Designing a nanobody against FAD synthase

The target is FAD synthase from the Patescibacteria group, possibly a single domain of the protein. The site combines exposed strands, a neighbouring helical surface and adjoining loops.

Target sequence: MKKRVVAFGVFDLIHPGHAAFLKRARALGDELVVVVARDARVTREKGNAPLFRERERLALVAAMRWVDKAVLGEAAGRWTLLARLKPAVVALGYDQTVATPAIVRQIAKLKNRPRIVPLPRVGPRHHASSQFKARLYDRPQTHP

Starting nanobody sequence: EVQLVESGGGLVQAGGSLRLSCVASGINLSNEFYAWYRQPPGNERDWVATIFDDETHYADSVKGRFTVSRDNAKNTLYLQMNSLEPEDTATYYCWDFEHQIWGQGTLVTVSS

This is the structural model for those sequences.
Amino acid sequence: MKKRVVAFGVFDLIHPGHAAFLKRARALGDELVVVVARDARVTREKGNAPLFRERERLALVAAMRWVDKAVLGEAAGRWTLLARLKPAVVALGYDQTVATPAIVRQIAKLKNRPRIVPLPRVGPRHHASSQFKARLYDRPQTHP
Amino acid sequence: EVQLVESGGGLVQAGGSLRLSCVASGINLSNEFYAWYRQPPGNERDWVATIFDDETHYADSVKGRFTVSRDNAKNTLYLQMNSLEPEDTATYYCWDFEHQIWGQGTLVTVSS
């Protein structure tokens, strides 16, 4: 009955871009559950440990206005959590690119596949008239 | 330089059809995520459709009417829009998730 949205991320050093992403993800459904990446996975995938430990990042995400529930991701090598969460929608953020192939493979195994919505970066650049932000967050091809 | 260029927009009567194209340059299209978004006048960009590999997903408002596809030989994504309604009036954008790149947009106007 509730349309559950699931989003994934590291969420280290939470900033306005994270807040905008979570707001957009929440708008795709009735409930937003955020899966926060474990420290070990981040280190393996990105080469560096996060600044904040996973329980700290979890607590910060759980405190965000648009987040209904925050949970830690699974230990390396296991991907059963997505099946248990039963999402109607999976929202992919710009900072999920490293984990995206693994997420896609797990979605393919679900009996009731969620819709997959890749969300664009929506940060302060959007507010300041988007033409200026191209070199930092926007498309590099507008005028080479 | 990676670029996406949309085309195929225009004025069409309700009930009509249009096919939008999104030509990629600077890269070959891949099995990565691509999406179509639309921005109705005075509103924010809304998600319309996703394609990755052979899998497609659609917003409820367009499901059954719109079809997204990919032609690797032409390095082009398509959005086939059938049974158009005035509420479909918007600027349509192609979106490359991996490279975080938008096209310039193509305007679709659906008259009653």

Residues are numbered sequentially along each chain, not by an antibody scheme. All structures and effects here are model predictions, untested by experiment. Each step mutates the nanobody's parent sequence, the best design so far.

1. Q: What do Phe33Trp and His57Ser do? A: Predicted affinity decreases sharply. In the parent, Phe33 in CDR1 sits among target Leu92, Thr100, Val104 and Ile116, while His57 in CDR2 lies against target Arg115 and Ile116. The variant cannot be placed reliably; tryptophan may crowd the first patch, or serine may leave the second uncovered.

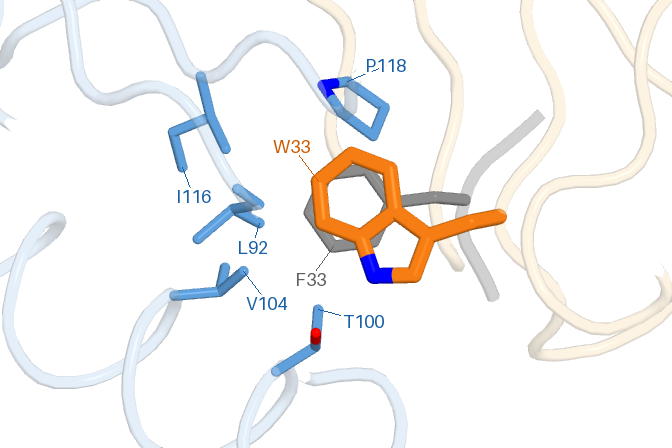
Phe33Trp beside target Leu92, Val104 and Ile116, with the old side chain gray, the new one orange and target residues blue. These views use one predicted model apiece and draw its polar contacts as dashes; only those that persist from model to model count as bonds in the text.

2. Q: How do Glu55Gly, His57Tyr and Phe97Gly fare? A: They are predicted to weaken binding greatly, leaving no dependable pose. Glycine can supply neither Glu55's salt bridge to target Arg113 nor the CDR3 ring of Phe97 that covers target Leu92, Gly93, Tyr94 and Pro118. Either loss could matter, as could the larger ring at 57.

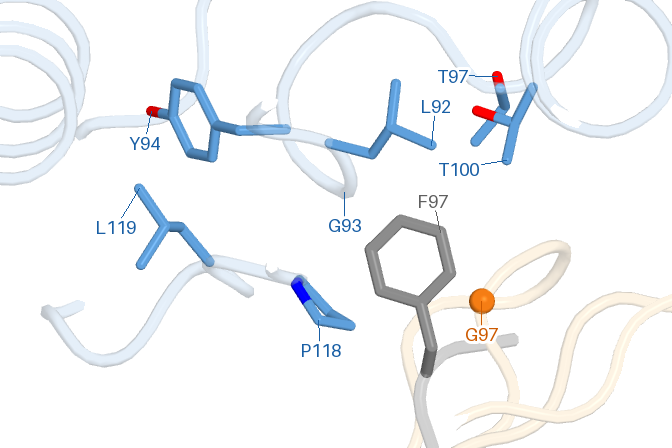
Phe97Gly with target Leu92, Gly93, Tyr94 and Pro118.

3. Q: What follows from Phe97Tyr and Gln100Phe? A: The variant is far inferior by the score. Both original CDR3 residues touch target Tyr94, and two bulkier replacements might compete for room there, but the binding geometry is too uncertain to tell.

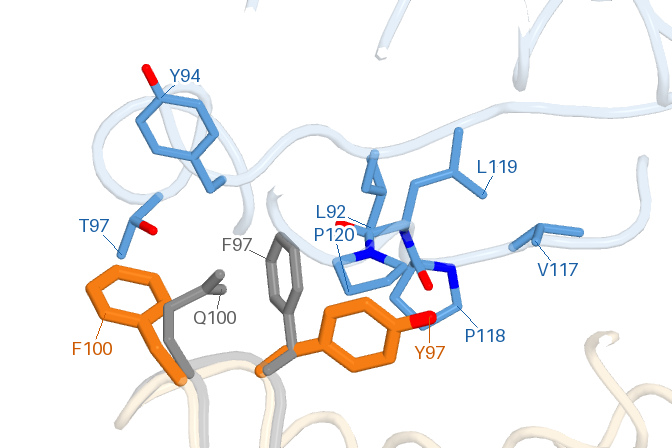
Phe97Tyr and Gln100Phe, overlaid on the parent's pose, near target Leu92, Tyr94 and Pro118.

4. Q: What about His57Trp, Trp95Ile and Gln100Gly? A: A much weaker binder is expected, and no credible complex emerges. Shrinking Trp95 and Gln100 probably sacrifices their respective contacts with target Pro120 and Tyr94, while tryptophan at 57 may fit poorly against target Arg115 and Ile116.

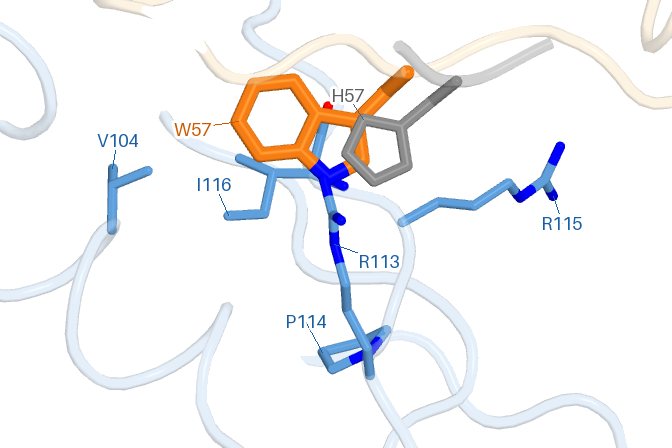
His57Trp beside target Arg115 and Ile116.

5. Q: How do Phe33Leu and Phe97Tyr compare with the parent? A: Predicted affinity increases, and this becomes the parent sequence. Leu33 gives up phenylalanine's contacts and touches target Pro118. Tyr97 keeps a ring against target Leu92 and Pro118 and adds hydrogen bonds to target Thr100 and the Gly93 backbone, a plausible source of the gain. Since step 3 also contains Tyr97, the accompanying mutation evidently matters.

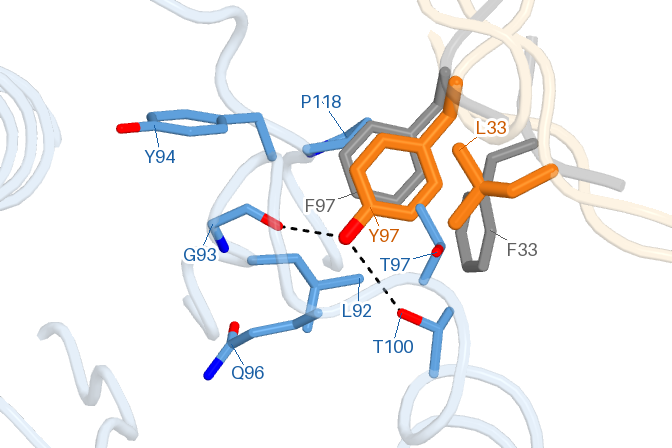
Phe97Tyr and Phe33Leu with target Leu92, Gly93, Thr100 and Pro118.

6. Q: What is the effect of Thr50Leu and Tyr58Ala? A: Binding is predicted to weaken substantially, with no trustworthy pose. Thr50 in CDR2 rests on target Pro118 and hydrogen-bonds to the target Ile116 backbone, which a leucine side chain cannot do. Tyr58 only grazes target Arg115, though it might support the nanobody's own fold.

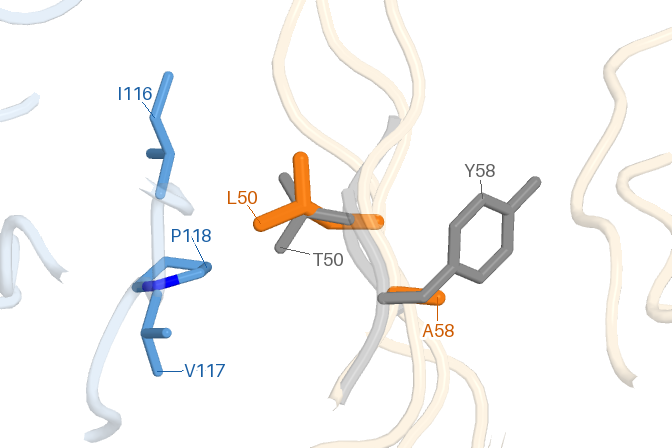
Thr50Leu and Tyr58Ala, overlaid on the parent's pose, beside target Ile116, Val117 and Pro118.

7. Q: What happens with Trp95Met and Gln100Gly? A: Predicted affinity decreases steeply. The parent's Trp95 spans target Pro118, Leu119 and Pro120, and Gln100 meets target Tyr94. The new contacts are uncertain, but methionine may replace a broad, flat ring poorly, and glycine may loosen CDR3.

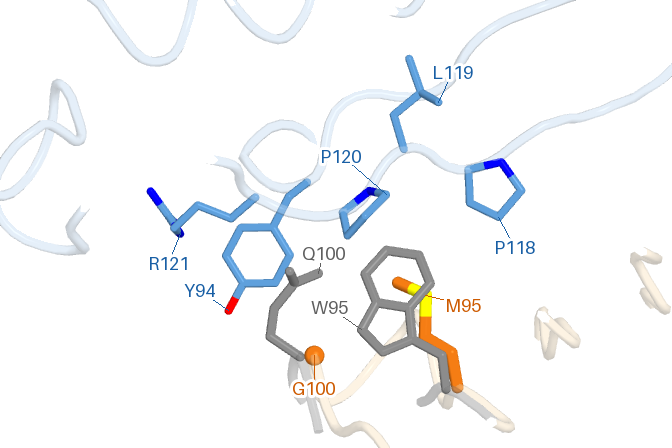
Trp95Met and Gln100Gly with target Tyr94, Pro118, Leu119 and Pro120.

8. Q: Where do Phe52Ile and Glu55Ile lead? A: The variant is superior by the score and becomes the parent. Position 52 keeps target Val104 and exchanges Pro101 for Arg105, while position 55 trades its salt bridge with target Arg113 for nonpolar contact with target Ala108. The pose shifts, and binder Glu32 pairs with target Arg105. A better fit along the helix may outweigh the lost bridge.

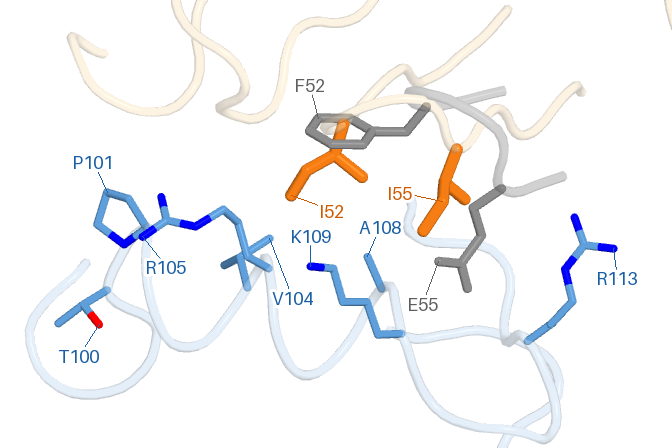
Phe52Ile and Glu55Ile near target Val104, Arg105, Ala108 and Arg113.

9. Q: What do Tyr58Asn and Glu98Arg do? A: Predicted affinity is essentially unchanged, so the parent stays. Asn58 makes a backbone hydrogen bond to target Arg115, which tyrosine only brushes. Arg98 loses glutamate's backbone bond to target Gln96 and scarcely reaches target Thr97. Gains and losses in the shifted pose seem to cancel.

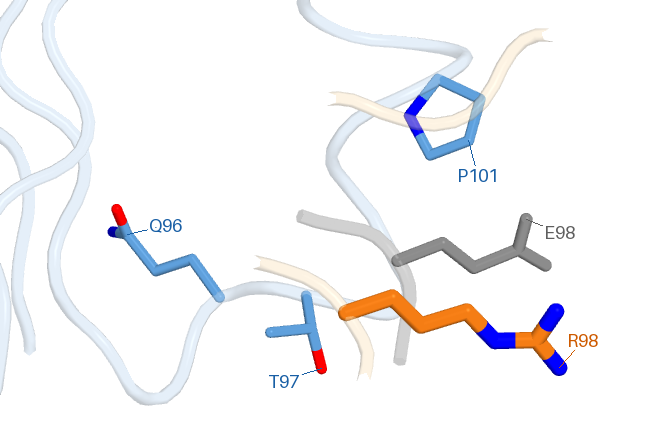
Glu98Arg with target Gln96, Thr97 and Pro101.

10. Q: How do Ala35Tyr and Tyr97Phe fare? A: This is expected to be a far weaker binder, and its placement is unresolved. The parent's Tyr97 hydrogen-bonds to the backbone of target Gly93 and Ala99, and phenylalanine lacks its hydroxyl. Ala35 lies just within reach of target Pro118, where tyrosine may not fit.

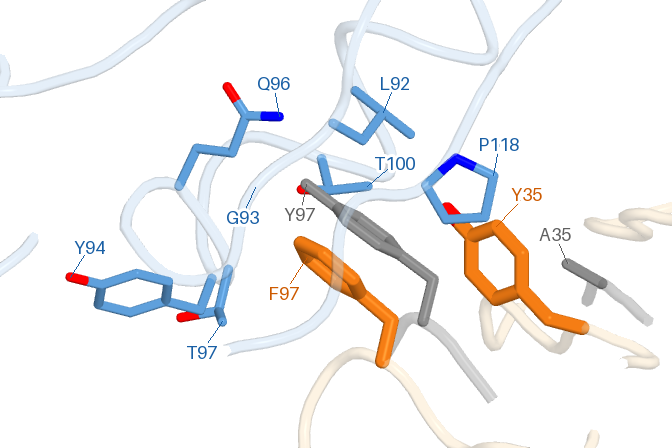
Tyr97Phe and Ala35Tyr near target Leu92, Gly93 and Pro118.

11. Q: What results from Glu32His, His57Asn and Tyr97Ser? A: Predicted affinity decreases. His32 still touches target Pro101 but loses the salt bridge to target Arg105. In the shifted pose, Asn57 bonds to the target backbone at Ile116 instead of Pro114. Ser97 makes no lasting contact, suggesting that a hydroxyl needs tyrosine's reach here.

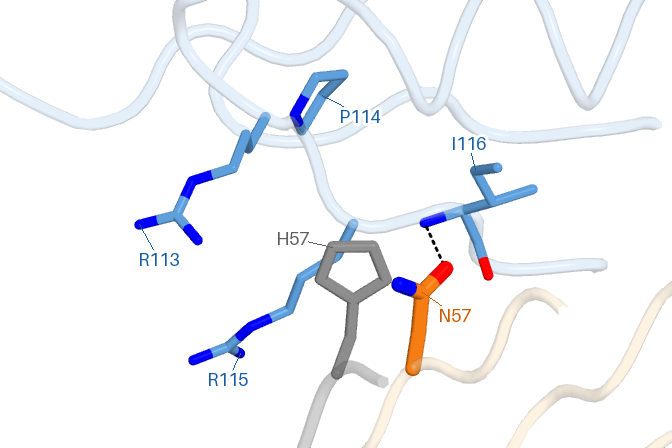
His57Asn beside target Pro114, Arg115 and Ile116.

12. Q: What about Thr50Phe, Trp95Tyr and Gln100Asn? A: By the score, the design is greatly inferior. It docks differently, with Phe50 covering target Leu92, Val104, Ile116 and Pro118 but lacking threonine's bond to the target backbone. Tyr95 and Asn100 reach target Arg121, leaving target Pro118 and Tyr94 respectively. The added hydrophobic contact apparently cannot replace the original arrangement.

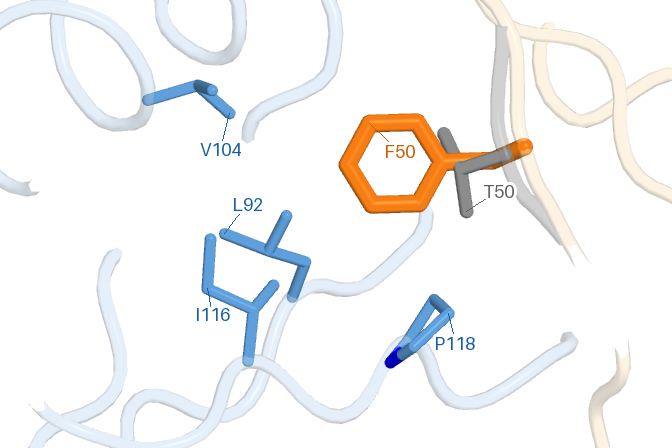
Thr50Phe, with the parent overlaid on the new pose, among target Leu92, Val104, Ile116 and Pro118.

13. Q: What follows from Asn31Arg, Ile52Leu and Tyr97Asp? A: They are predicted to weaken binding markedly. Arg31, like asparagine, finds no stable partner, and Leu52 keeps target Val104 but loses Arg105 as the pose shifts. Asp97 hydrogen-bonds to target Thr100 but gives up tyrosine's packing and backbone bonds. Its charge probably suits this partly nonpolar patch poorly.

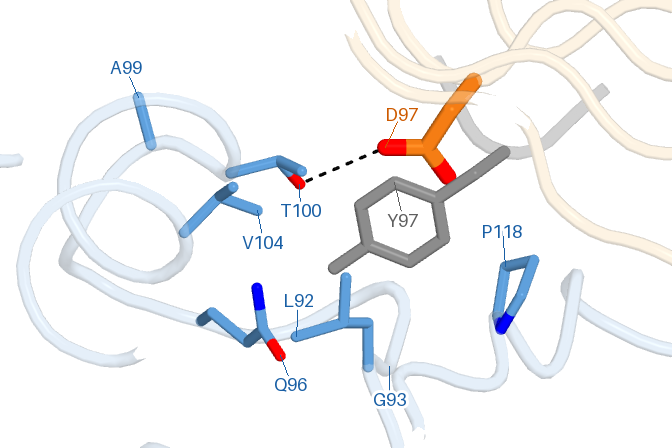
Tyr97Asp with target Leu92, Gly93, Thr100 and Val104.

14. Q: How do Ala35Ser and Tyr58Met compare with the parent? A: Predicted affinity decreases greatly. Before and after, position 35 only skims target Pro118, and position 58 target Arg115. Binder Tyr37 loses its packing against target Pro118, but the contacts do not explain so large a drop.

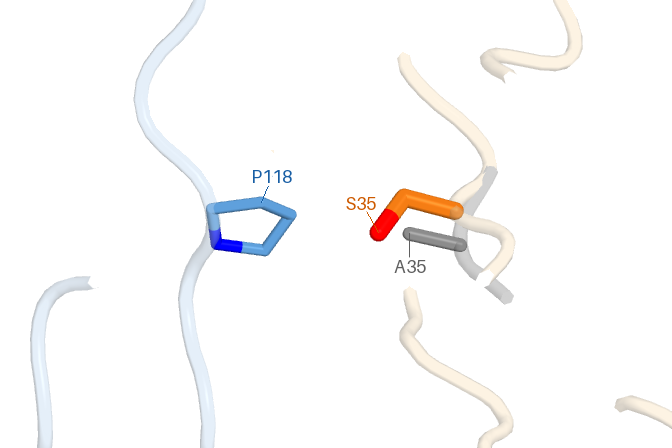
Ala35Ser beside target Pro118.

15. Q: What happens with Ile52Tyr and Tyr97Gly? A: The expected result is a much weaker binder. The pose shifts, and Tyr52 holds target Val104 but not Arg105. Gly97 abandons tyrosine's hydrogen bonds and its contacts with target Leu92, Gln96 and Val104, plausibly the larger cost.

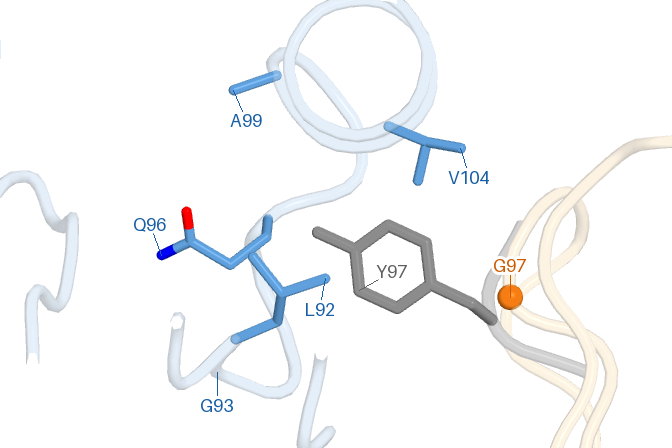
Tyr97Gly with target Leu92, Gln96 and Val104.

16. Q: What do Glu32Gln, Leu33Met and Glu98Met do? A: Together they are predicted to strengthen binding and are carried forward. Met33 keeps target Pro118 and adds Leu92, while Met98 leans on target Thr97 in place of a backbone bond to target Gln96. As the pose shifts, binder Arg45 gains a backbone bond to target Arg24. Gln32 loses the salt bridge to target Arg105, but the new contacts may compensate.

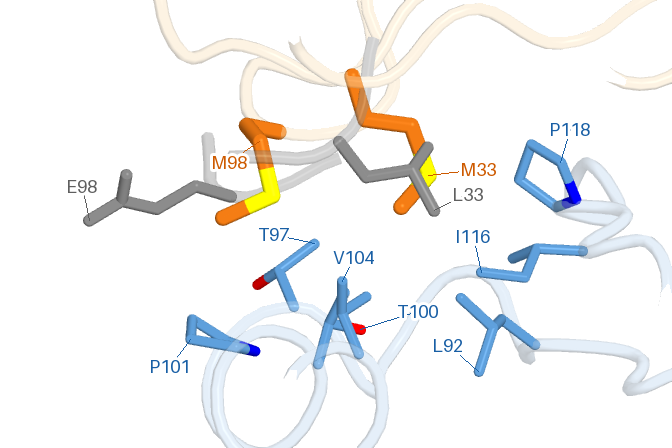
Leu33Met and Glu98Met near target Leu92, Thr97 and Pro118.

17. Q: What is the effect of Met33Leu, Ile52Phe and Tyr58Ile? A: Predicted affinity increases, and the mutations are kept. Leu33 retains target Pro118 and swaps Leu92 for Thr100. Phe52 leaves target Ile116 and spreads across Pro101, Val104 and Arg105, while Ile58 preserves the backbone bond to target Arg115. Binder Asn31 also gains a hydrogen bond to target Arg105, so fuller coverage of the helix may explain the result.

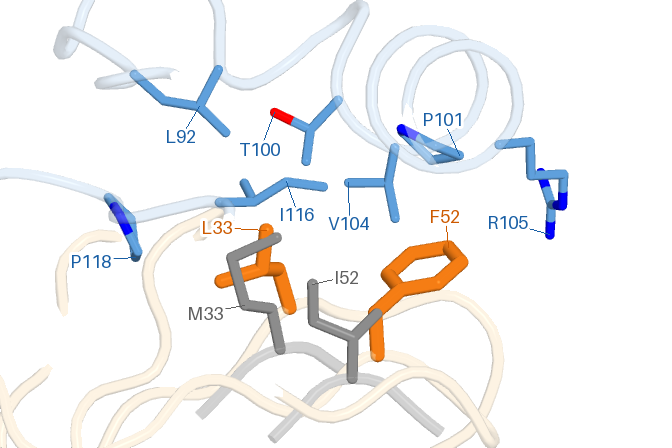
Met33Leu and Ile52Phe with target Thr100, Pro101, Val104, Arg105 and Pro118.

Step 17 gives the best design overall, with predicted affinity far above the start. It carries Glu32Gln, Phe33Leu, Glu55Ile, Tyr58Ile, Phe97Tyr and Glu98Met.

Final sequence: EVQLVESGGGLVQAGGSLRLSCVASGINLSNQLYAWYRQPPGNERDWVATIFDDITHIADSVKGRFTVSRDNAKNTLYLQMNSLEPEDTATYYCWDYMHQIWGQGTLVTVSS

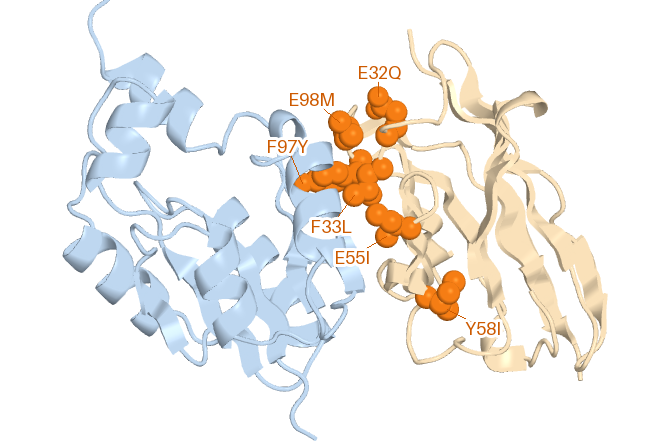
The final complex, with the target pale blue, the binder pale orange and side chains that differ from the start as orange spheres.

The predictions favor tyrosine at binder position 97, with a ring for target Leu92 and Pro118 and a hydrogen bond to the target Gly93 backbone. They also favor leucine or methionine at 33 and nonpolar side chains facing the helix, here Phe52, Ile55 and Met98, while binder Asn31 and Asp53 provide polar partners for target Arg105.

Along target Arg115 to Pro120, the favored binder keeps a small hydrogen-bonding Thr50 and the rings of His57 and Trp95. Its framework adds aromatic contacts from Tyr37, Trp47 and Trp102, and salt bridges from Asp60 to target Lys3 and Arg115, though none of these four is varied.

The predictions disfavor variants that replace binder Tyr97, Thr50, His57, Trp95 or Gln100, or that enlarge Ala35. Every step combines mutations, so these preferences are inferred from combinations and do not establish the effect of any one residue.